The residue that gives this site its character is a lysine on one strand of the target, which the starting nanobody meets with three aspartates. The target is TVG1140833 protein from Thermoplasma, in a sequence that may be only one domain of it. Structures and outcomes alike are computed here, not measured: each verdict on binding is a prediction drawn from a modeled interface.

Target sequence: MHSCKVVSVKGREMVVKLDGLMNIHTKVYDSKGQKIGYLIKVMGPVDESYGLVSLDKPDLQEDEIYIN

Starting nanobody: QVQLVESGGGVVQPGRSLRLSCAASGSISSLDDIGWYRQAPGKQRELVASIDVGDGSTNYADSVKGRFTISRDNSKNTMYLQMNSLKPEDTAVYYCYADRPREDDYGIPYSDKYWGQGTQVTVSS

The predicted pose of the binder on its target:
Amino acid sequence: MHSCKVVSVKGREMVVKLDGLMNIHTKVYDSKGQKIGYLIKVMGPVDESYGLVSLDKPDLQEDEIYIN
Amino acid sequence: QVQLVESGGGVVQPGRSLRLSCAASGSISSLDDIGWYRQAPGKQRELVASIDVGDGSTNYADSVKGRFTISRDNSKNTMYLQMNSLKPEDTAVYYCYADRPREDDYGIPYSDKYWGQGTQVTVSS
């Protein structure tokens, strides 16, 4: 799993900083291994990419999330 | 909707075993993740074990690795948690859960999480 910093959360939309190539539609987890959403979009330049995560619950309070 | 019913909890001495069962019914043809959480008095609910329904991979909390085994019987829509070498710190209410994948009106994926009612496990000398 790849650890990603949370940039922002609004409702069910979370933006994270990606550190490598990620597949869209993959599951997203918290630090305790709980599934919290799906990666639905990769944005930005190749060397500074961001991911849009669709959260299962709104306004999740996490500093980091994990993607396979 | 998804309904989950746990069974198999009880009071046991340290070192003994229990097997929990979780029977699923309702809209269960397409589940995402299934598994078990537990909540001890005064503590946050924590993930114990999970199965990814798509690829069958399992995940365990560090505190239960090597002692607990999650499994499922697809023909009975039932999953199990085999708990061996039980310790007093395993005392908690155990909840089964299932994530059901959904899409909103725009096709954006998310999941609903469903919980059972919980079953008490008490490990006491």

Numbering runs sequentially along each chain, not by an antibody scheme. The central lysine is the target's Lys27. Binder residues Asp32 and Asp33 in CDR1 and Asp52 in CDR2 all form salt bridges with it, and Asp32 also reaches the target's Lys35. In CDR3, the binder's Pro109 and Ile108 lie against the target's Ile40, Pro109 also touches Tyr38, and Ser111 hydrogen-bonds to Lys35 and Tyr38. This design is the first baseline.

## Round 1: N59F, R100E, P109L

From what the model says, N59F, R100E and P109L together likely enhance binding, and the result becomes the baseline. In CDR2, Asn59 only grazes the target's Gly33, while Phe59 lies over Lys32 and Gly33. In CDR3, Leu109 keeps the backbone hydrogen bond to Ser54 and the contact with Tyr38 but gives up Ile40. Residue 100 has no steady contact either way. A plausible reason is the larger nonpolar surface of Phe59, though the three mutations are not separated.

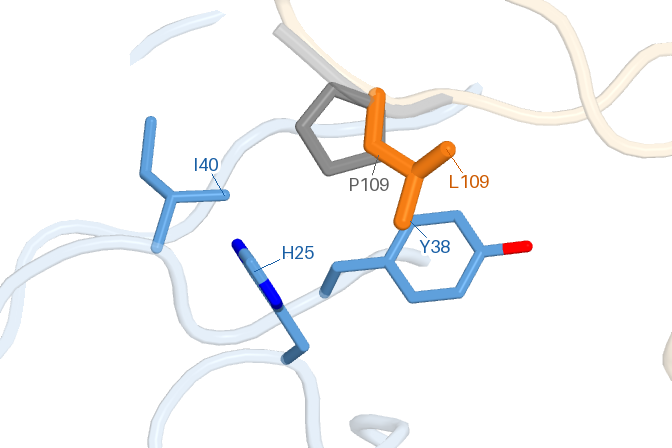
Close-up of P109L, with the old side chain in gray, the new one in orange and the target's His25, Tyr38 and Ile40 in blue. The close-ups each come from a single predicted structure, whose polar contacts are dashed; the text follows the consensus of the predictions, so the two can differ.

## Round 2: D32L, D33R, L109F

After D32L, D33R and L109F, the binder is predicted to hold on to the target far more loosely than the baseline does, so the baseline stays. Before the change, Asp32 bridges to the target's Lys35 and bonds to Tyr38, Asp33 bridges to Lys27, and Leu109 touches Tyr38. The model offers no trustworthy placement afterward, so the new contacts can't be read. Arg33 probably hurts by setting a positive charge beside the target's lysines.

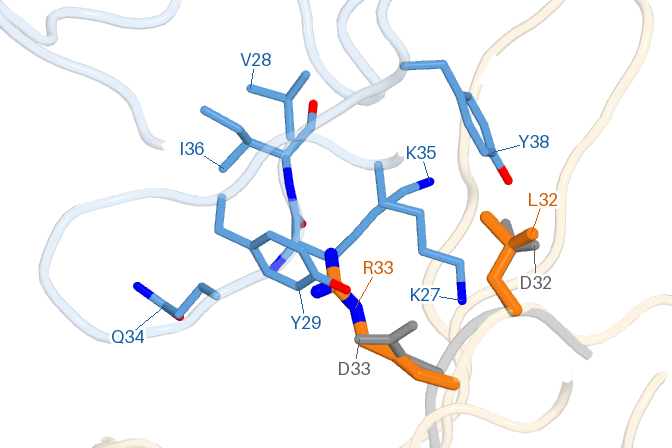
Close-up of D33R and D32L, laid onto the earlier design's pose, near the target's Lys27, Lys35 and Tyr38.

## Round 3: G54I, Y110L, S111R

Following G54I, Y110L and S111R, the predicted complex shows severely impaired binding, and the baseline is unchanged. Gly54 in CDR2 has no steady contact to lose, and Tyr110 in CDR3 makes only glancing ones. Ser111 does more: it hydrogen-bonds to the target's Lys35 and Tyr38, and its backbone bonds to Asp56. No reliable pose shows what replaces this. Arg111 likely meets repulsion from Lys35, which is also positive.

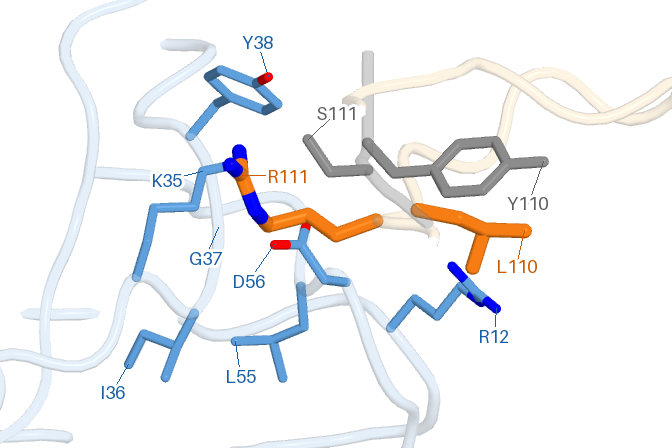
Close-up of S111R and Y110L, laid onto the earlier design's pose, near the target's Lys35, Tyr38 and Asp56.

## Round 4: D33T, F59Y, Y110L

From what the model says, D33T, F59Y and Y110L likely diminish binding by a wide margin, and the baseline stands. At the outset Asp33 bridges to the target's Lys27, Phe59 covers Lys32 and Gly33, and Tyr110 sits at the edge of the contact. Thr33 can't carry the salt bridge, while Tyr59 differs from Phe only by a hydroxyl. With no dependable pose for the variant, the contacts don't settle which change matters.

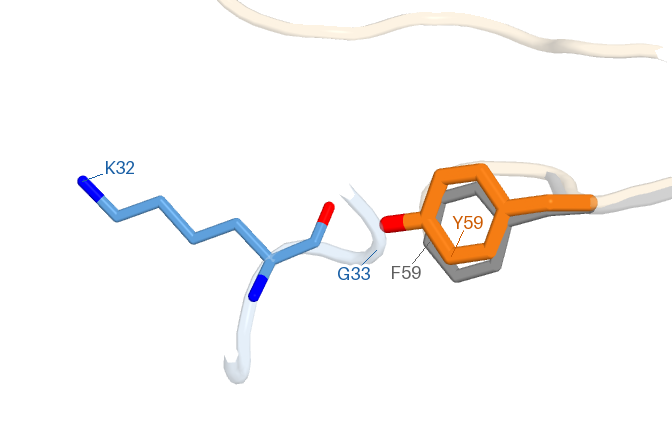
Close-up of F59Y, laid onto the earlier design's pose, near the target's Lys32 and Gly33.

## Round 5: D33E, F59D, P101L

After D33E, F59D and P101L, the binder is expected to hold on much more loosely than the baseline does, and the baseline is kept. Glu33 preserves the charge that Asp33 offers the target's Lys27, on a longer side chain. Pro101, in CDR3, has only a light touch on Tyr38. The clearest loss may be at position 59, where small, charged Asp can't supply the broad nonpolar contact Phe makes with Lys32 and Gly33. The variant's own pose is too uncertain to check this.

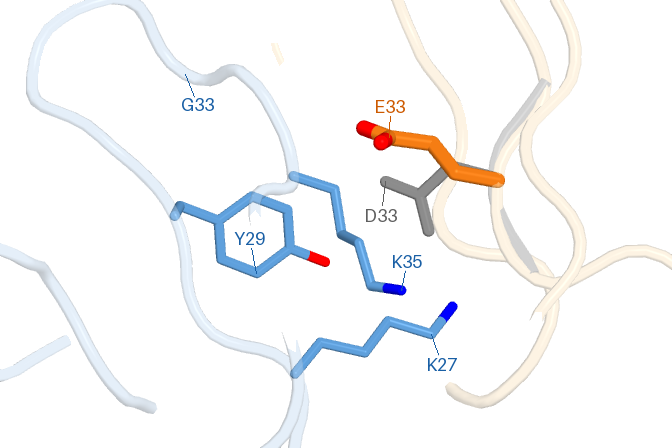
Close-up of D33E, laid onto the earlier design's pose, near the target's Lys27, Tyr29, Gly33 and Lys35.

## Round 6: V53P, P101I, S111Y

Following V53P, P101I and S111Y, the modeled complex shows strongly impaired binding, and the baseline remains. Val53 in CDR2 and Pro101 in CDR3 are minor contacts, brushing the target's Lys27 and Tyr38. Ser111 is the busier residue, bonded to Lys35, Tyr38 and Asp56. Tyr111 is far larger than Ser, so crowding is a reasonable suspicion, but the model settles on no pose that would confirm it.

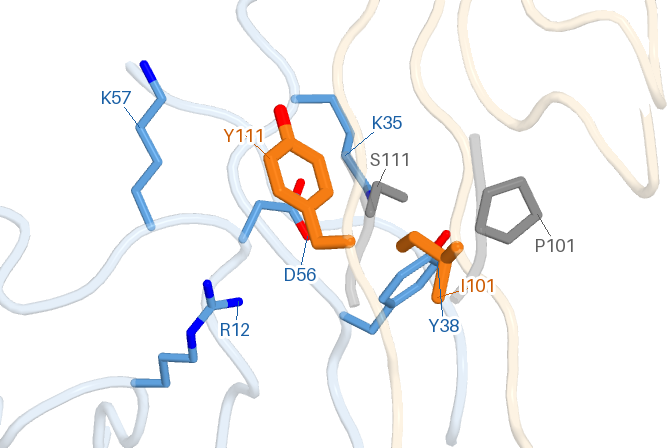
Close-up of S111Y and P101I, laid onto the earlier design's pose, near the target's Lys35, Tyr38 and Asp56.

## Round 7: D52M, F59D, S111N

From what the model says, D52M, F59D and S111N likely diminish binding severely, and the baseline holds. Asp52 bridges to the target's Lys27, Phe59 covers Lys32 and Gly33, and Ser111 bonds to Lys35 and Tyr38, so all three positions are in use. Met52 has no charge to offer Lys27, which probably contributes. How the other two share the blame is unknown, since the variant has no pose worth reading.

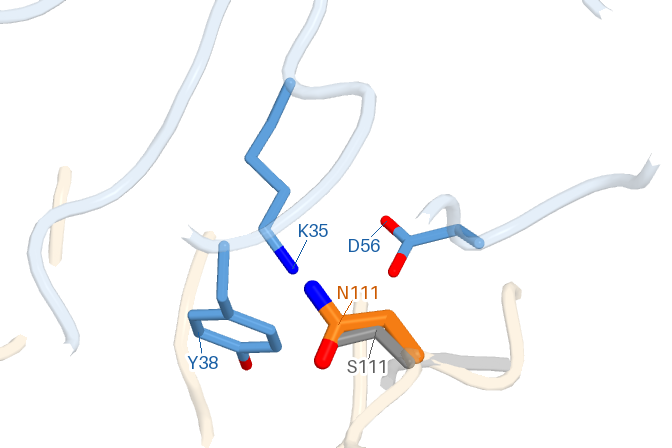
Close-up of S111N, laid onto the earlier design's pose, near the target's Lys35, Tyr38 and Asp56.

## Round 8: D33Y, E103F, S111A

After D33Y, E103F and S111A, the binder is predicted to hold on to the target more tightly than the baseline does, and it takes over as the baseline. Tyr33 gives up the salt bridge to the target's Lys27, but its ring rests on Lys35 and its side chain bonds to that residue's backbone. Phe103, in CDR3, now covers His25, where Glu103 touches nothing steadily. Ala111 keeps only faint contacts in place of Ser's hydrogen bonds. Elsewhere, Asp99 gains a salt bridge to Lys35 as Asp32 loses its own. The added aromatic contact may outweigh the lost polar ones, but the mutations are not tested apart.

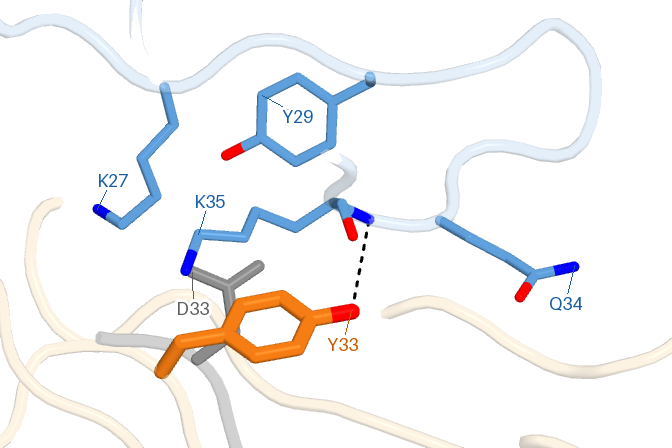
Close-up of D33Y, near the target's Lys27, Tyr29, Gln34 and Lys35.

## Round 9: Y33W, D52E, K113N

Following Y33W, D52E and K113N, the predicted complex shows badly impaired binding, and the baseline stays. Tyr33 bonds to the backbone of the target's Lys35, Asp52 bridges to Lys27 and bonds to Tyr29, and Lys113 in CDR3 bonds to the backbone of Asp56. Glu52 retains the negative charge, so its extra length may be what fits poorly. That stays a guess, as the variant can't be placed with confidence.

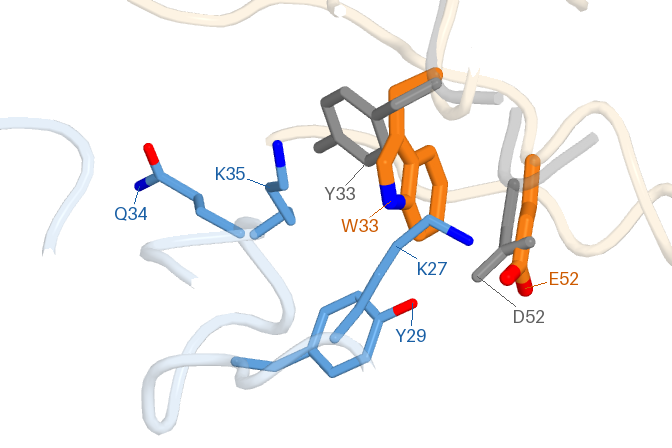
Close-up of Y33W and D52E, laid onto the earlier design's pose, near the target's Lys27, Tyr29 and Lys35.

## Round 10: Y33E, F59S, D99G

From what the model says, Y33E, F59S and D99G likely diminish binding greatly, and the baseline is retained. Here the new contacts can be read. Glu33 still lies against the target's Lys35 but loses the hydrogen bond to its backbone. Ser59 merely grazes Lys32 and Gly33, and Gly99 has no steady contact where Asp99 bridges to Lys35. Asp32 also loses its salt bridge to Lys27. The likely reason is cumulative: smaller side chains at 59 and 99 leave the lysines less well covered.

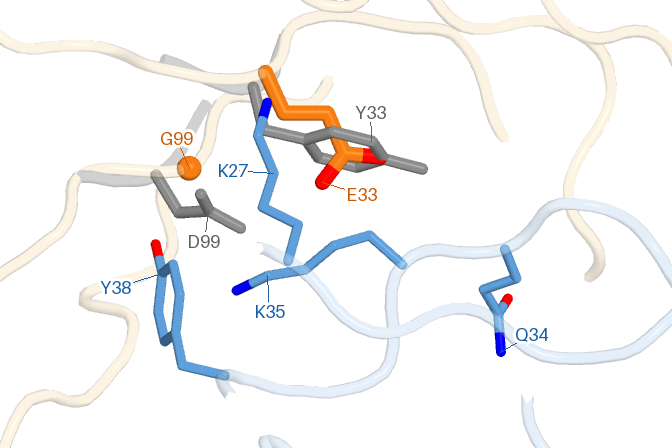
Close-up of Y33E and D99G, near the target's Lys27, Gln34, Lys35 and Tyr38.

## Round 11: Y33W, Y110M, A111W

After Y33W, Y110M and A111W, the binder is modeled as holding on far more loosely than the baseline does, and the baseline is unchanged. Tyr33 contacts the target's Lys35, whereas Tyr110 and Ala111 make only light contacts around Tyr38. Trp111 is much bulkier than Ala and may not fit there. No credible pose emerges to show where it goes.

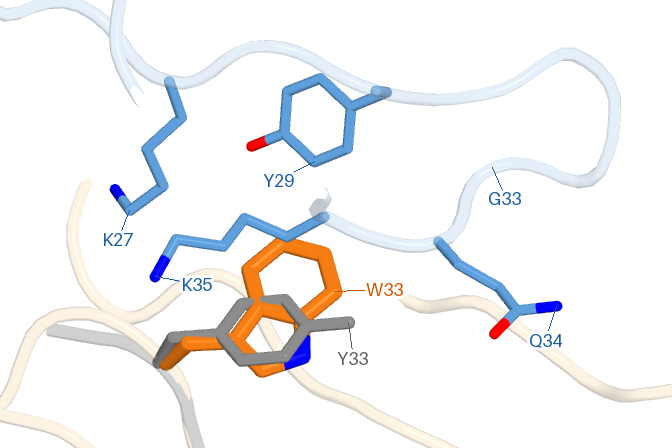
Close-up of Y33W, laid onto the earlier design's pose, near the target's Lys27, Tyr29, Gly33, Gln34 and Lys35.

## Round 12: D32E, L109I, K113R

Following D32E, L109I and K113R, the complex is predicted to show sharply impaired binding, and the baseline stays put. All three mutations are conservative: two preserve charge and the third swaps one nonpolar side chain for another of the same size. The originals are well engaged, with Asp32 on the target's Lys27, Leu109 on His25 and Tyr38, and Lys113 bonded to the backbone of Asp56. Without a reliable pose, the contacts don't explain so large a drop.

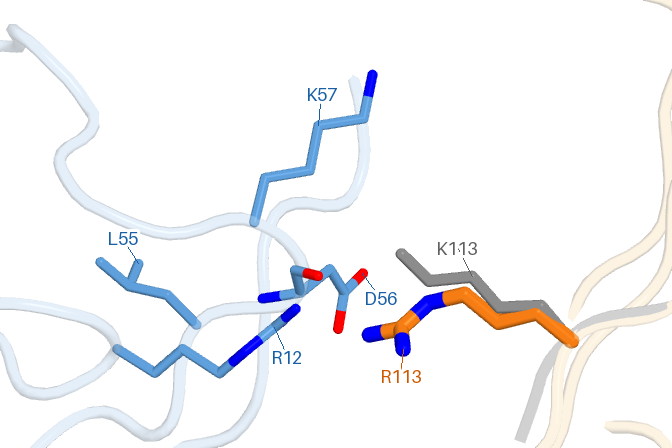
Close-up of K113R, laid onto the earlier design's pose, near the target's Arg12, Leu55, Asp56 and Lys57.

## Round 13: D32Q, Y33Q, A111L

From what the model says, D32Q, Y33Q and A111L likely diminish binding heavily, and the baseline persists. Asp32 bridges to the target's Lys27 and Tyr33 lies on Lys35, while Ala111 sits lightly among Lys35, Tyr38 and Asp56. Gln33 has no aromatic ring to lay on Lys35, a likely part of the loss. The variant's placement is too doubtful to divide the effect further.

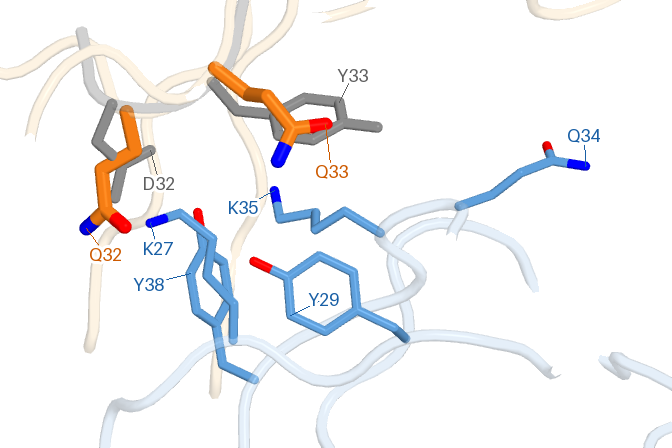
Close-up of Y33Q and D32Q, laid onto the earlier design's pose, near the target's Lys27, Lys35 and Tyr38.

## Round 14: I28L, Y110V

After I28L and Y110V, the binder is predicted to hold on to the target more tightly than the baseline does, and this version becomes the baseline. Neither mutation adds a contact of its own: residue 28 in CDR1 has no steady one, and Val110 brushes the target's Tyr38 and Ser54 just as Tyr110 does. The shifts are elsewhere. Asp32 exchanges its salt bridge to Lys27 for a hydrogen bond to Tyr38, and Tyr33 now touches Tyr29. The contacts don't clearly explain the gain.

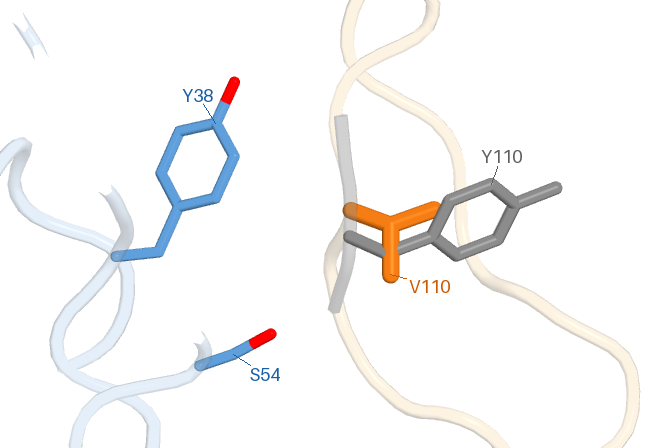
Close-up of Y110V, near the target's Tyr38 and Ser54.

## Round 15: D52N, P101A, V110I

Following D52N, P101A and V110I, the modeled complex shows profoundly impaired binding, and the baseline remains. Asp52 bridges to the target's Lys27 and hydrogen-bonds to Tyr29, while Pro101 and Val110 are peripheral. Asn52 is nearly the same size as Asp but neutral, so the lost charge is a fair suspect. No trusted pose is available to test the idea.

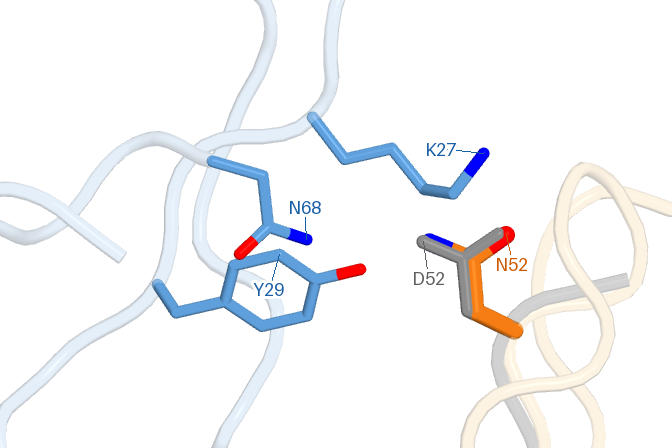
Close-up of D52N, laid onto the earlier design's pose, near the target's Lys27, Tyr29 and Asn68.

## Round 16: Y33D, D55S, V110Y

From what the model says, Y33D, D55S and V110Y likely diminish binding by a large amount, and the baseline holds. Asp33 forms a salt bridge to the target's Lys27 and still touches Lys35, but the contact with Tyr29 and the bond to Gly33's backbone are gone. Ser55 in CDR2 loses a faint touch on Asn68, and Tyr110 makes the same light contacts as Val110. The regained charge probably doesn't make up for the missing aromatic ring.

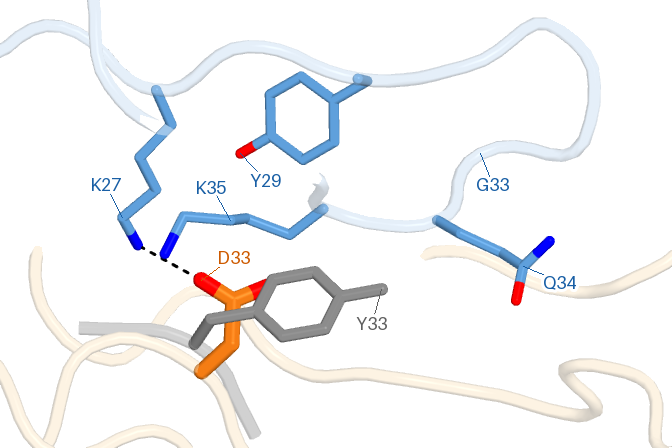
Close-up of Y33D, near the target's Lys27, Tyr29, Gly33, Gln34 and Lys35.

## Round 17: S50F, D52K

After S50F and D52K, the binder is expected to hold on far more loosely than the baseline does, and the baseline is kept. Ser50, in CDR2, only skims the target's Gly33, while Asp52 bridges to Lys27 and bonds to Tyr29. Lys52 would turn that attraction into repulsion between like charges, a likely cause. Phe50 also adds bulk, and no firm pose separates the two.

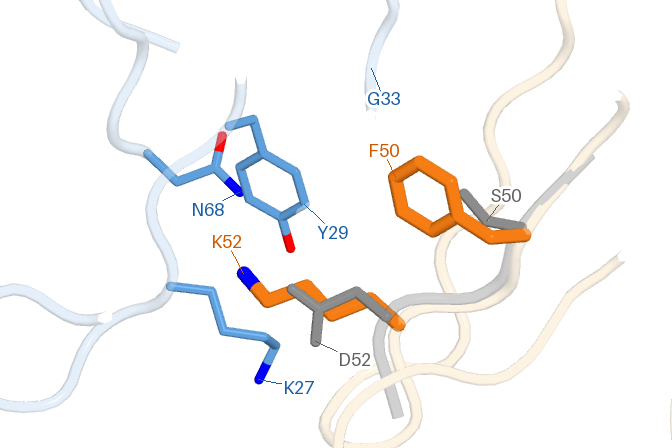
Close-up of D52K and S50F, laid onto the earlier design's pose, near the target's Lys27, Tyr29, Gly33 and Asn68.

## Round 18: F59N, D99E, V110W

Following F59N, D99E and V110W, the predicted complex shows impaired binding, a plain loss rather than a collapse, and the baseline stays. Glu99 keeps the salt bridge to the target's Lys35, and Trp110 gains contact with Arg12 and Ser54. Asn59 bonds to the backbone of Lys32 but no longer covers its side chain. Losing Phe's nonpolar surface may cost more than the new contacts return.

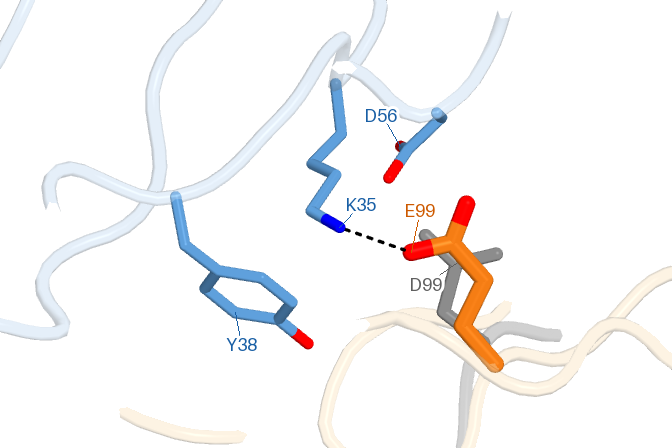
Close-up of D99E, near the target's Lys35, Tyr38 and Asp56.

## What this target favors

The best design overall is the one from Round 14. It is predicted to bind far better than the start, with moderate confidence in its interface.

Final nanobody: QVQLVESGGGVVQPGRSLRLSCAASGSLSSLDYIGWYRQAPGKQRELVASIDVGDGSTFYADSVKGRFTISRDNSKNTMYLQMNSLKPEDTAVYYCYADEPRFDDYGILVADKYWGQGTQVTVSS

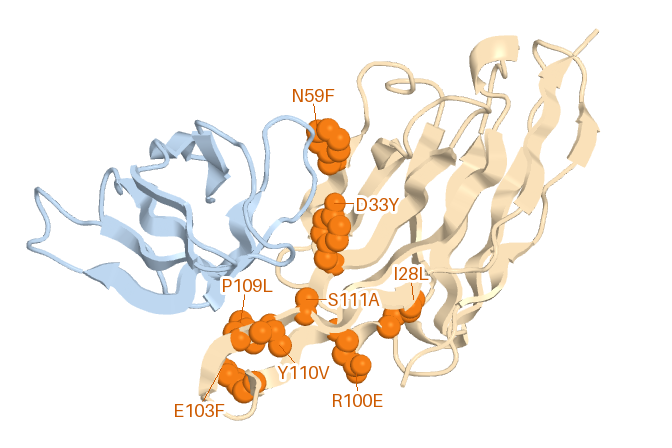
The whole final complex, with the target in pale blue, the binder in pale orange and the side chains that differ from the start as orange spheres.

The predictions favor a binder that answers the target's lysines with both charge and aromatic surface. Every round combines mutations, so each lesson about a single position is provisional.

Asp52 is the steadiest anchor, facing Lys27 and Tyr29. Met, Asn, Lys and even Glu there all appear in losing combinations, which favors a short, negative side chain. Asp32 and Asp99 also look worth keeping beside Lys27, Tyr38 and Lys35, as each replacement tried sits in a weaker design.

Position 33 favors Tyr, which reaches Tyr29, Lys35 and the backbone of Gly33. Trp, Glu, Gln and Asp all fare worse in its place. Position 59 favors Phe over Lys32 and Gly33, with Tyr, Asp, Ser and Asn all in losing sets. Phe103 on His25 looks useful, though it rests on one combination.

Near Tyr38, Leu109 is preferred to Phe or Ile in the sets tried. Position 111 favors a small residue: Ala is in the best design, while Arg, Tyr, Asn, Trp and Leu all accompany losses. Val110 is favored too, for reasons the contacts leave open. Above all, the predictions advise against placing positive charge beside Lys27 or Lys35, and against bulk at position 111.